The binder covers a surface made of a β-strand, a neighbouring helix and the largely hydrophobic groove between them, with a few loops at the rim. This surface belongs to an EsaB/YukD family protein from an uncultured Blautia species, and the binder is a nanobody.

Target sequence, possibly one domain of the protein: MRPFIIVSVQDEVGKFSYDMEIPTDIPVTQVTVNIAEVLNYYHKKEVMPMIGCRLWNKRTGKIISPDSTFAKEGIWQGDIIQIKR

Starting nanobody: QVQLVESGGGLVQAGGSLRLSCAASGFTISTRTARWYRQAPGKEREWVAAIYGSQGRIYYADSVKGRFTISRDNAKNTVYLQMNSLKPEDTAVYYCNVNYGFRVIGGEDYWGQGTQVTVSA

Predicted complex (target, then binder):
Amino acid sequence: MRPFIIVSVQDEVGKFSYDMEIPTDIPVTQVTVNIAEVLNYYHKKEVMPMIGCRLWNKRTGKIISPDSTFAKEGIWQGDIIQIKR
Amino acid sequence: QVQLVESGGGLVQAGGSLRLSCAASGFTISTRTARWYRQAPGKEREWVAAIYGSQGRIYYADSVKGRFTISRDNAKNTVYLQMNSLKPEDTAVYYCNVNYGFRVIGGEDYWGQGTQVTVSA
């Protein structure tokens, strides 16, 4: 199992897309907060709230469970992940 | 100006130890992710160890688990790699890498110049 994977992180409407290197063994709730933090850093303003967001995997068509990890959810290198309010 | 400076490399016999340092200036390392990579001649650069974010979660490549320890001293703004039980296969230039949060490909990415580690049989 790879300790890190690269995924494409996007918003729902296609305003942005970032290829991010994400650890596979931390809680998805923490991944989601960290993704929002990185997005806000690069946009120099709040584009995503730090709480209340969900992650959706385009390949599976499913919300990634916040109580799980990327490894347990079977997220693949190169997956497209949408961060949703 | 942002700068990362690695030090502590050198020549050591197999079974020996070295401690690498990566001193950061121009930014605070305590909230960032730091990684060590290495590159041997004719090989691709490979990841060795990481200390993630302010909580400091630590990860190692399988080839170095149990032998290498990454740590961070926030007061000195420095990341360390303690390398024990060194093998000739560990011979490489070691690079420090630092990012804000998760690494963004094509994004803000700071690298040191590297420090040579040579392990003789």

Numbering is sequential along each chain and follows no antibody scheme. Target residues are labelled as such, and all others are the nanobody's. Initially, CDR3 pairs its backbone with target strand residues Asp19 and Glu21, inserts Phe102 into the groove and reaches target Tyr41 and Tyr42 on the helix. CDR2 covers the target loops around Pro23 and Asp25.

All structures and outcomes are computed, with each verdict resting on a prediction model's interface score and none on an assay. Each mutant is made from and compared with the baseline, the best design up to that point.

The mutant p.Ile29Leu + p.Gly101Val is superior by the score and becomes the baseline. In CDR3, Gly101 only grazes target Val38, whereas valine rests against target Asn34 and Val38. Position 29 in CDR1 makes no lasting contact in either form. Better coverage of the helix is a plausible cause, although the changes are not tested separately.

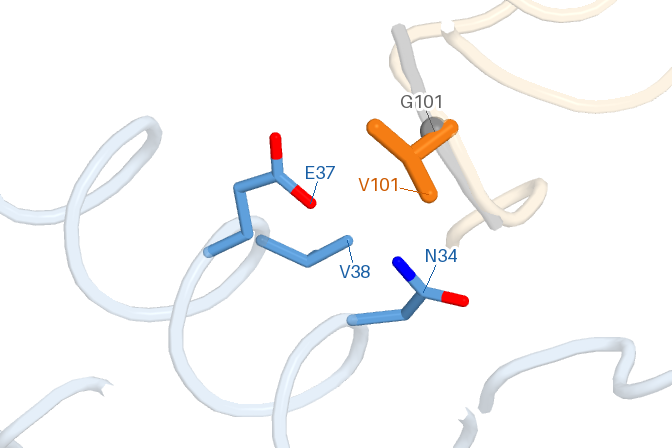
Position 101 in p.Gly101Val, with the old residue in gray, the new side chain in orange and target Asn34, Glu37 and Val38 in blue. Dashes in these pictures mark polar contacts in a single prediction; the description keeps to bonds found in a majority of the models.

The pair p.Tyr100Pro + p.Arg103Lys is predicted to be harmless but brings no gain, so the baseline stands. Proline keeps the contact with target Tyr41 and exchanges target Val38 for Tyr42. Lysine retains the backbone hydrogen bond to target Glu21 but loses the salt bridge. Both the aromatic ring and the bridge appear dispensable, unless gains elsewhere mask their loss.

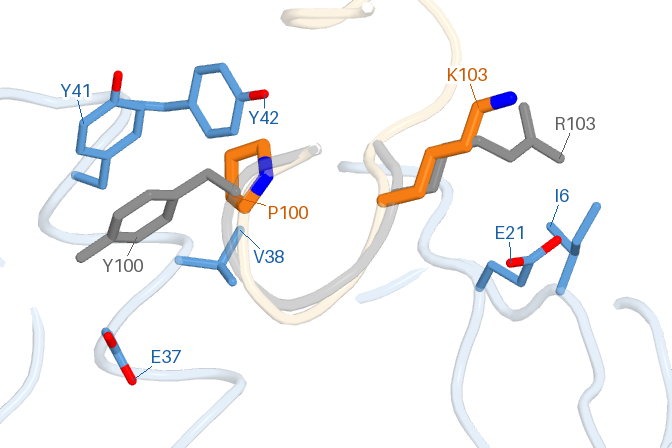
The changes p.Tyr100Pro + p.Arg103Lys beside target Glu21, Val38, Tyr41 and Tyr42.

With p.Tyr52Asn + p.Arg57Ser, the design is far inferior by the score. Tyr52 lies against target Phe4 and Pro23 and hydrogen-bonds to target Glu21, while Arg57 leans on target Ile26. Neither replacement holds a steady contact, suggesting that these short polar side chains cannot span the gap between CDR2 and the target.

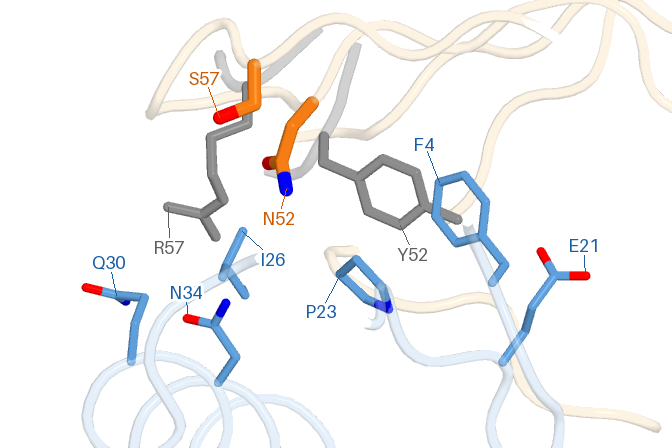
The changes p.Tyr52Asn + p.Arg57Ser with target Phe4, Glu21, Pro23 and Ile26.

The combination p.Tyr59Ile + p.Arg103Glu is predicted to be harmful. In CDR2, Tyr59 covers target Phe4, Pro23 and Asp25 and hydrogen-bonds to the aspartate, whereas isoleucine merely brushes the proline. Glu103 preserves the backbone pairing but sets a negative charge beside target Glu21. Lost packing and charge repulsion may both contribute.

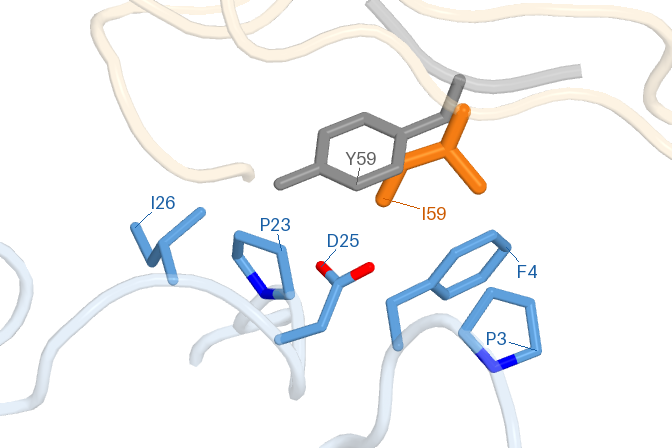
The change p.Tyr59Ile near target Phe4, Pro23 and Asp25.

For p.Phe102Ile + p.Ile105Pro, the predicted harm is large. Phe102 fills the groove, from target Met20 and Ile22 across to Ile35 and Val38, and Ile105 pairs its backbone with target Asp19. The mutant cannot be placed reliably on the target, so its contacts are unknown. Proline, lacking an amide hydrogen, may disrupt the pairing, and β-branched isoleucine may fit the groove poorly.

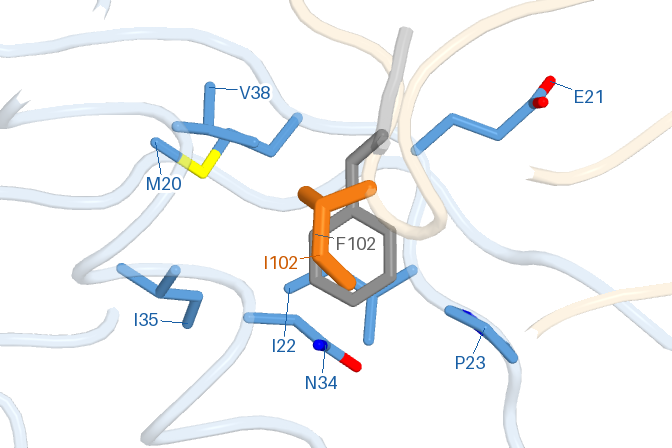
The change p.Phe102Ile among target Met20, Ile22, Ile35 and Val38.

By the score, p.Tyr100Leu + p.Arg103Lys is superior, and both changes are carried forward. Leu100 keeps target Val38 and Tyr41 and adds target Tyr42, while Lys103 again holds the backbone bond without the salt bridge. This mutant differs from the earlier Pro100 version only at position 100, so leucine accounts for the advantage over proline, perhaps because it spans more of the helix face.

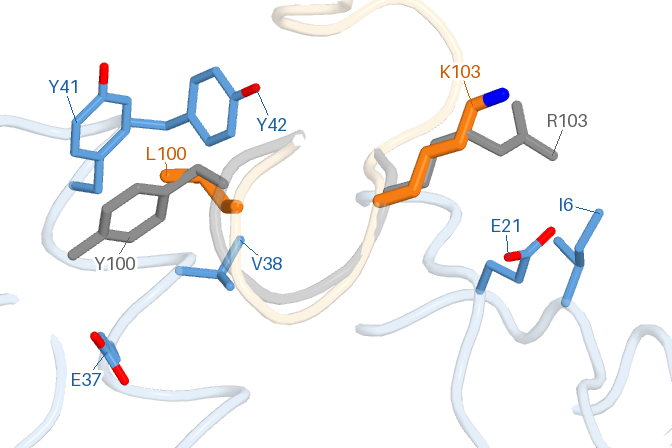
The changes p.Tyr100Leu + p.Arg103Lys beside target Glu21, Val38, Tyr41 and Tyr42.

The mutant p.Tyr59Ile + p.Glu108Tyr scores as far inferior to this new baseline. Isoleucine again gives up most of the loop packing and the hydrogen bond to target Asp25. In CDR3, Glu108 hydrogen-bonds to target Tyr41 and makes a backbone hydrogen bond to target Tyr42, but Tyr108 retains only a glancing contact with the latter. Weakening two separate patches probably explains the large drop.

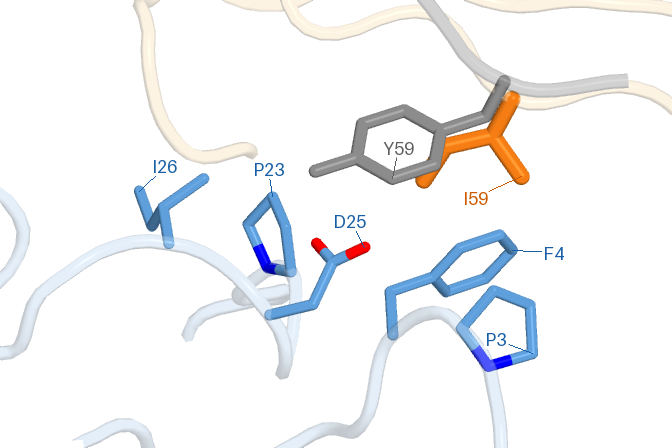
The change p.Tyr59Ile with target Pro3, Phe4, Pro23 and Asp25.

Introducing p.Ile105Asn + p.Glu108Lys is predicted to be very harmful. Asn105 keeps the backbone bond to target Asp19 but loses isoleucine's packing against target Ile6 and Asp19. Lys108 forfeits the hydrogen bonds to target Tyr41 and Tyr42. Strand pairing seems insufficient when these surrounding contacts go.

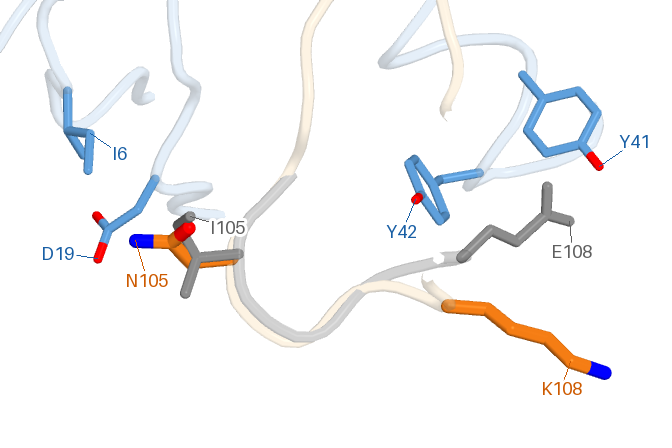
The changes p.Ile105Asn + p.Glu108Lys with target Ile6, Asp19, Tyr41 and Tyr42.

The pair p.Asn99Thr + p.Phe102Leu is predicted to be helpful and joins the baseline. Leu102 keeps target Ile22, Asn34 and Ile35 and gains target Val38, while releasing target Met20, Pro23, Ile26 and Val31. Nearby, Lys103 settles against target Glu21 and Val104 against target Met20, so the smaller side chain may let CDR3 sit closer to the strand. Position 99 has no steady contact before or after, but could affect the loop's shape.

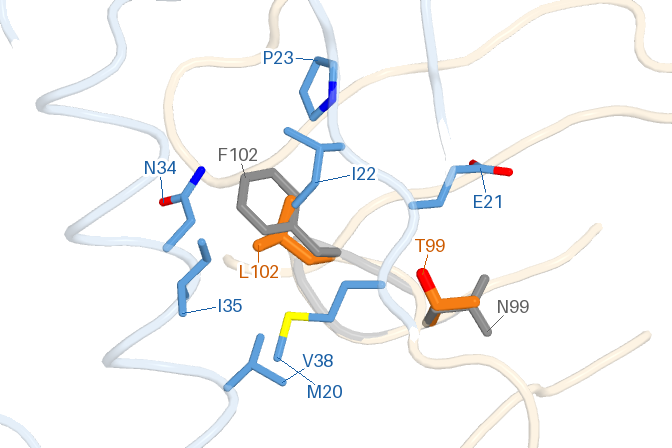
The changes p.Asn99Thr + p.Phe102Leu with target Met20, Ile22, Asn34, Ile35 and Val38.

With p.Lys103Arg + p.Glu108Val, the score is essentially unchanged, and the baseline is kept. Arginine restores the salt bridge to target Glu21. Valine loses the hydrogen bond to target Tyr41, but lies against target Tyr41 and Tyr42 and preserves the backbone bond to the latter. Position 108 may therefore depend more on fit than on charge, though the changes could offset each other.

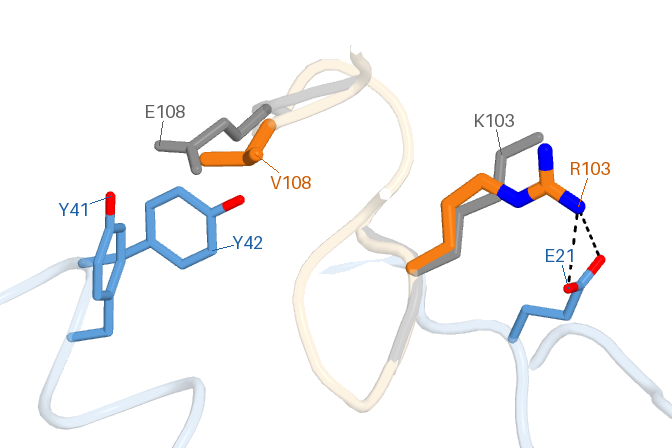
The changes p.Lys103Arg + p.Glu108Val beside target Glu21, Tyr41 and Tyr42.

The combination p.Tyr59Arg + p.Leu102Ser is far inferior by the score, and no dependable model of the complex emerges. It removes both the ring covering target Pro3, Phe4 and Asp25 and the leucine in the groove. A small polar serine would probably leave that hydrophobic space unfilled, but its share of the loss is unknown.

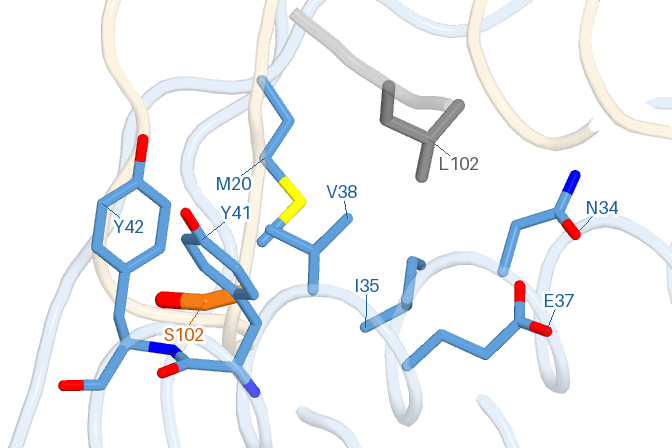
The change p.Leu102Ser, overlaid on the earlier design's pose, with target Met20, Asn34, Ile35 and Val38.

The prediction for p.Arg32Ile + p.Val101Arg is strongly harmful. In CDR1, position 32 loses only a faint contact with target Tyr41. Arg101 still rests on target Asn34 and even adds a salt bridge to target Glu37. These contacts do not explain the decline.

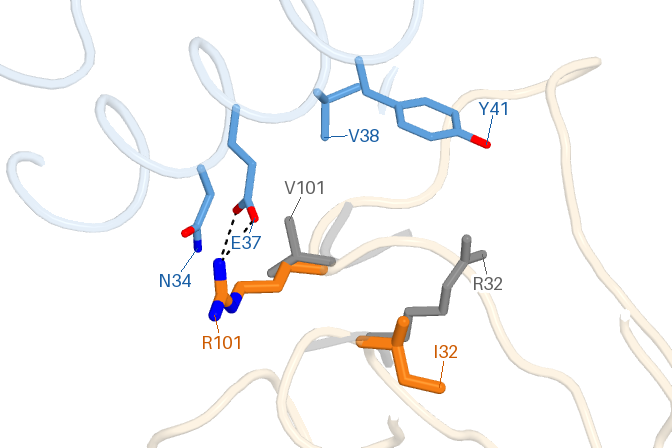
The changes p.Arg32Ile + p.Val101Arg near target Asn34, Glu37, Val38 and Tyr41.

The mutant p.Val101Asn + p.Lys103Leu is inferior by the score. Asn101 stays against target Asn34 and gains a hydrogen bond to target Glu37. Leu103 keeps the backbone bond to target Glu21 but no longer packs against it. Losing the positive charge there may matter, and once more a polar link to target Glu37 comes without a net gain.

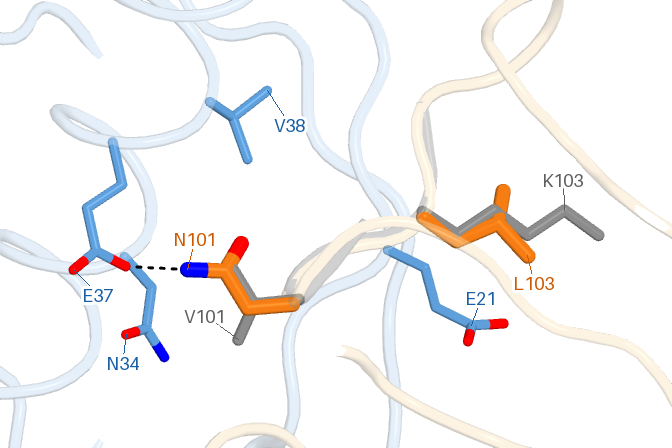
The changes p.Val101Asn + p.Lys103Leu with target Glu21, Asn34, Glu37 and Val38.

Combining p.Lys103Trp + p.Val104Pro is predicted to be severely harmful, and the nanobody's placement becomes uncertain. In the baseline, Lys103 pairs with target Glu21, and Val104 nestles among target Tyr18, Met20 and Tyr42. Proline could distort this paired stretch, and tryptophan adds bulk while removing a complementary charge.

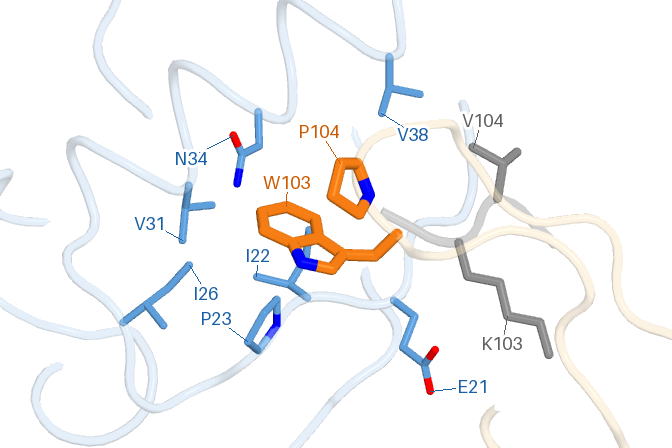
The changes p.Lys103Trp + p.Val104Pro with target Glu21, Ile22, Asn34 and Val38.

By the score, p.Tyr52Arg + p.Leu102Arg is far inferior, again without a trustworthy arrangement of the two proteins. Charged side chains replace the ring on target Pro23 and the leucine among target Ile22, Ile35 and Val38. Burying arginine in that groove is likely to be costly, though either change could be responsible.

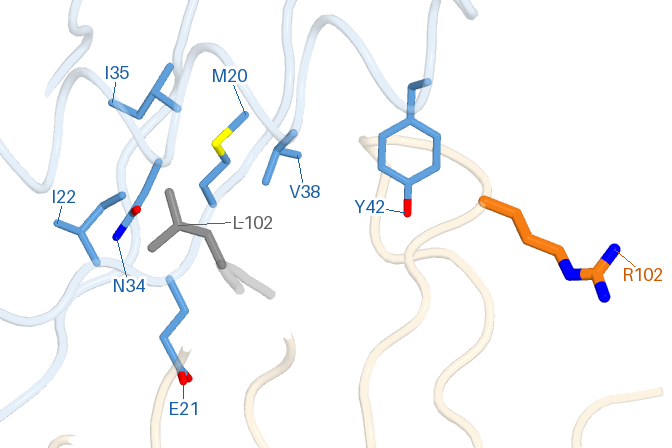
The change p.Leu102Arg, overlaid on the earlier design's pose, with target Met20, Ile22, Ile35 and Val38.

The pair p.Tyr52Trp + p.Leu100Ile is predicted to be harmful. Trp52 keeps target Pro23 and extends to target Ile26 and Asn34, while Ile100 touches the same helix residues as leucine. Elsewhere, Val104 loses target Met20. The larger ring or altered branching may shift CDR3, but the contacts give no clear explanation.

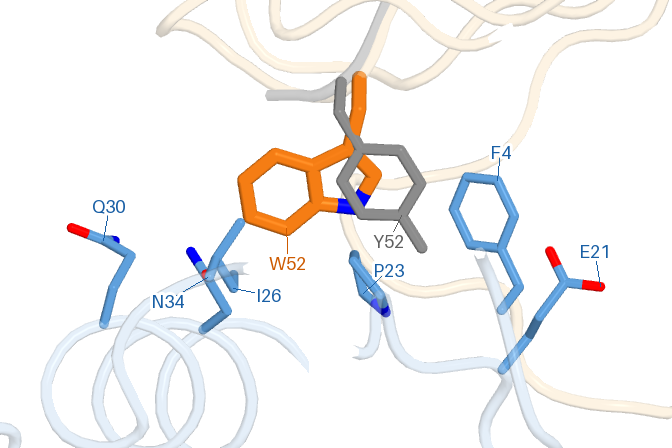
The change p.Tyr52Trp near target Pro23, Ile26 and Asn34.

The best design overall carries p.Ile29Leu + p.Asn99Thr + p.Tyr100Leu + p.Gly101Val + p.Phe102Leu + p.Arg103Lys. It is far superior to the starting nanobody by the score, and its interface is modelled with confidence.

Final nanobody: QVQLVESGGGLVQAGGSLRLSCAASGFTLSTRTARWYRQAPGKEREWVAAIYGSQGRIYYADSVKGRFTISRDNAKNTVYLQMNSLKPEDTAVYYCNVTLVLKVIGGEDYWGQGTQVTVSA

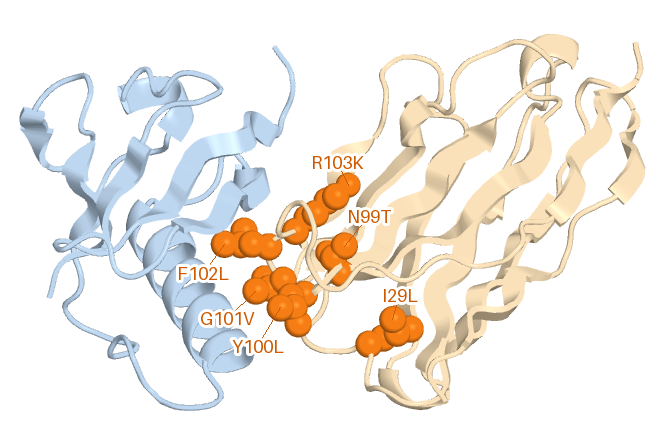
The whole final complex, with the target in pale blue, the binder in pale orange and side chains that differ from the start as orange spheres.

Against this target, the predictions favor a CDR3 whose backbone at 103 and 105 pairs with target Glu21 and Asp19, surrounded by medium-sized hydrophobic side chains. Leu102 occupies the groove, Leu100 and Val101 cover the helix, and Val104 and Ile105 lie on the strands. Position 103 suits lysine or arginine, and position 108 suits a residue that stays against target Tyr41 and Tyr42, as glutamate and valine do. In CDR2, tyrosines at 52 and 59 are preferred over the target loops.

The predictions disfavor designs with proline at 104 or 105, a polar or charged residue at 101 or 102, or an acidic or hydrophobic one at 103. They also count against asparagine at 105, lysine or tyrosine at 108, and shortened CDR2 side chains. These cautions all come from paired changes, so individual blame remains uncertain. Extra contacts or salt bridges do not reliably improve predicted binding, which appears to depend more on hydrophobic fit around an intact strand pairing.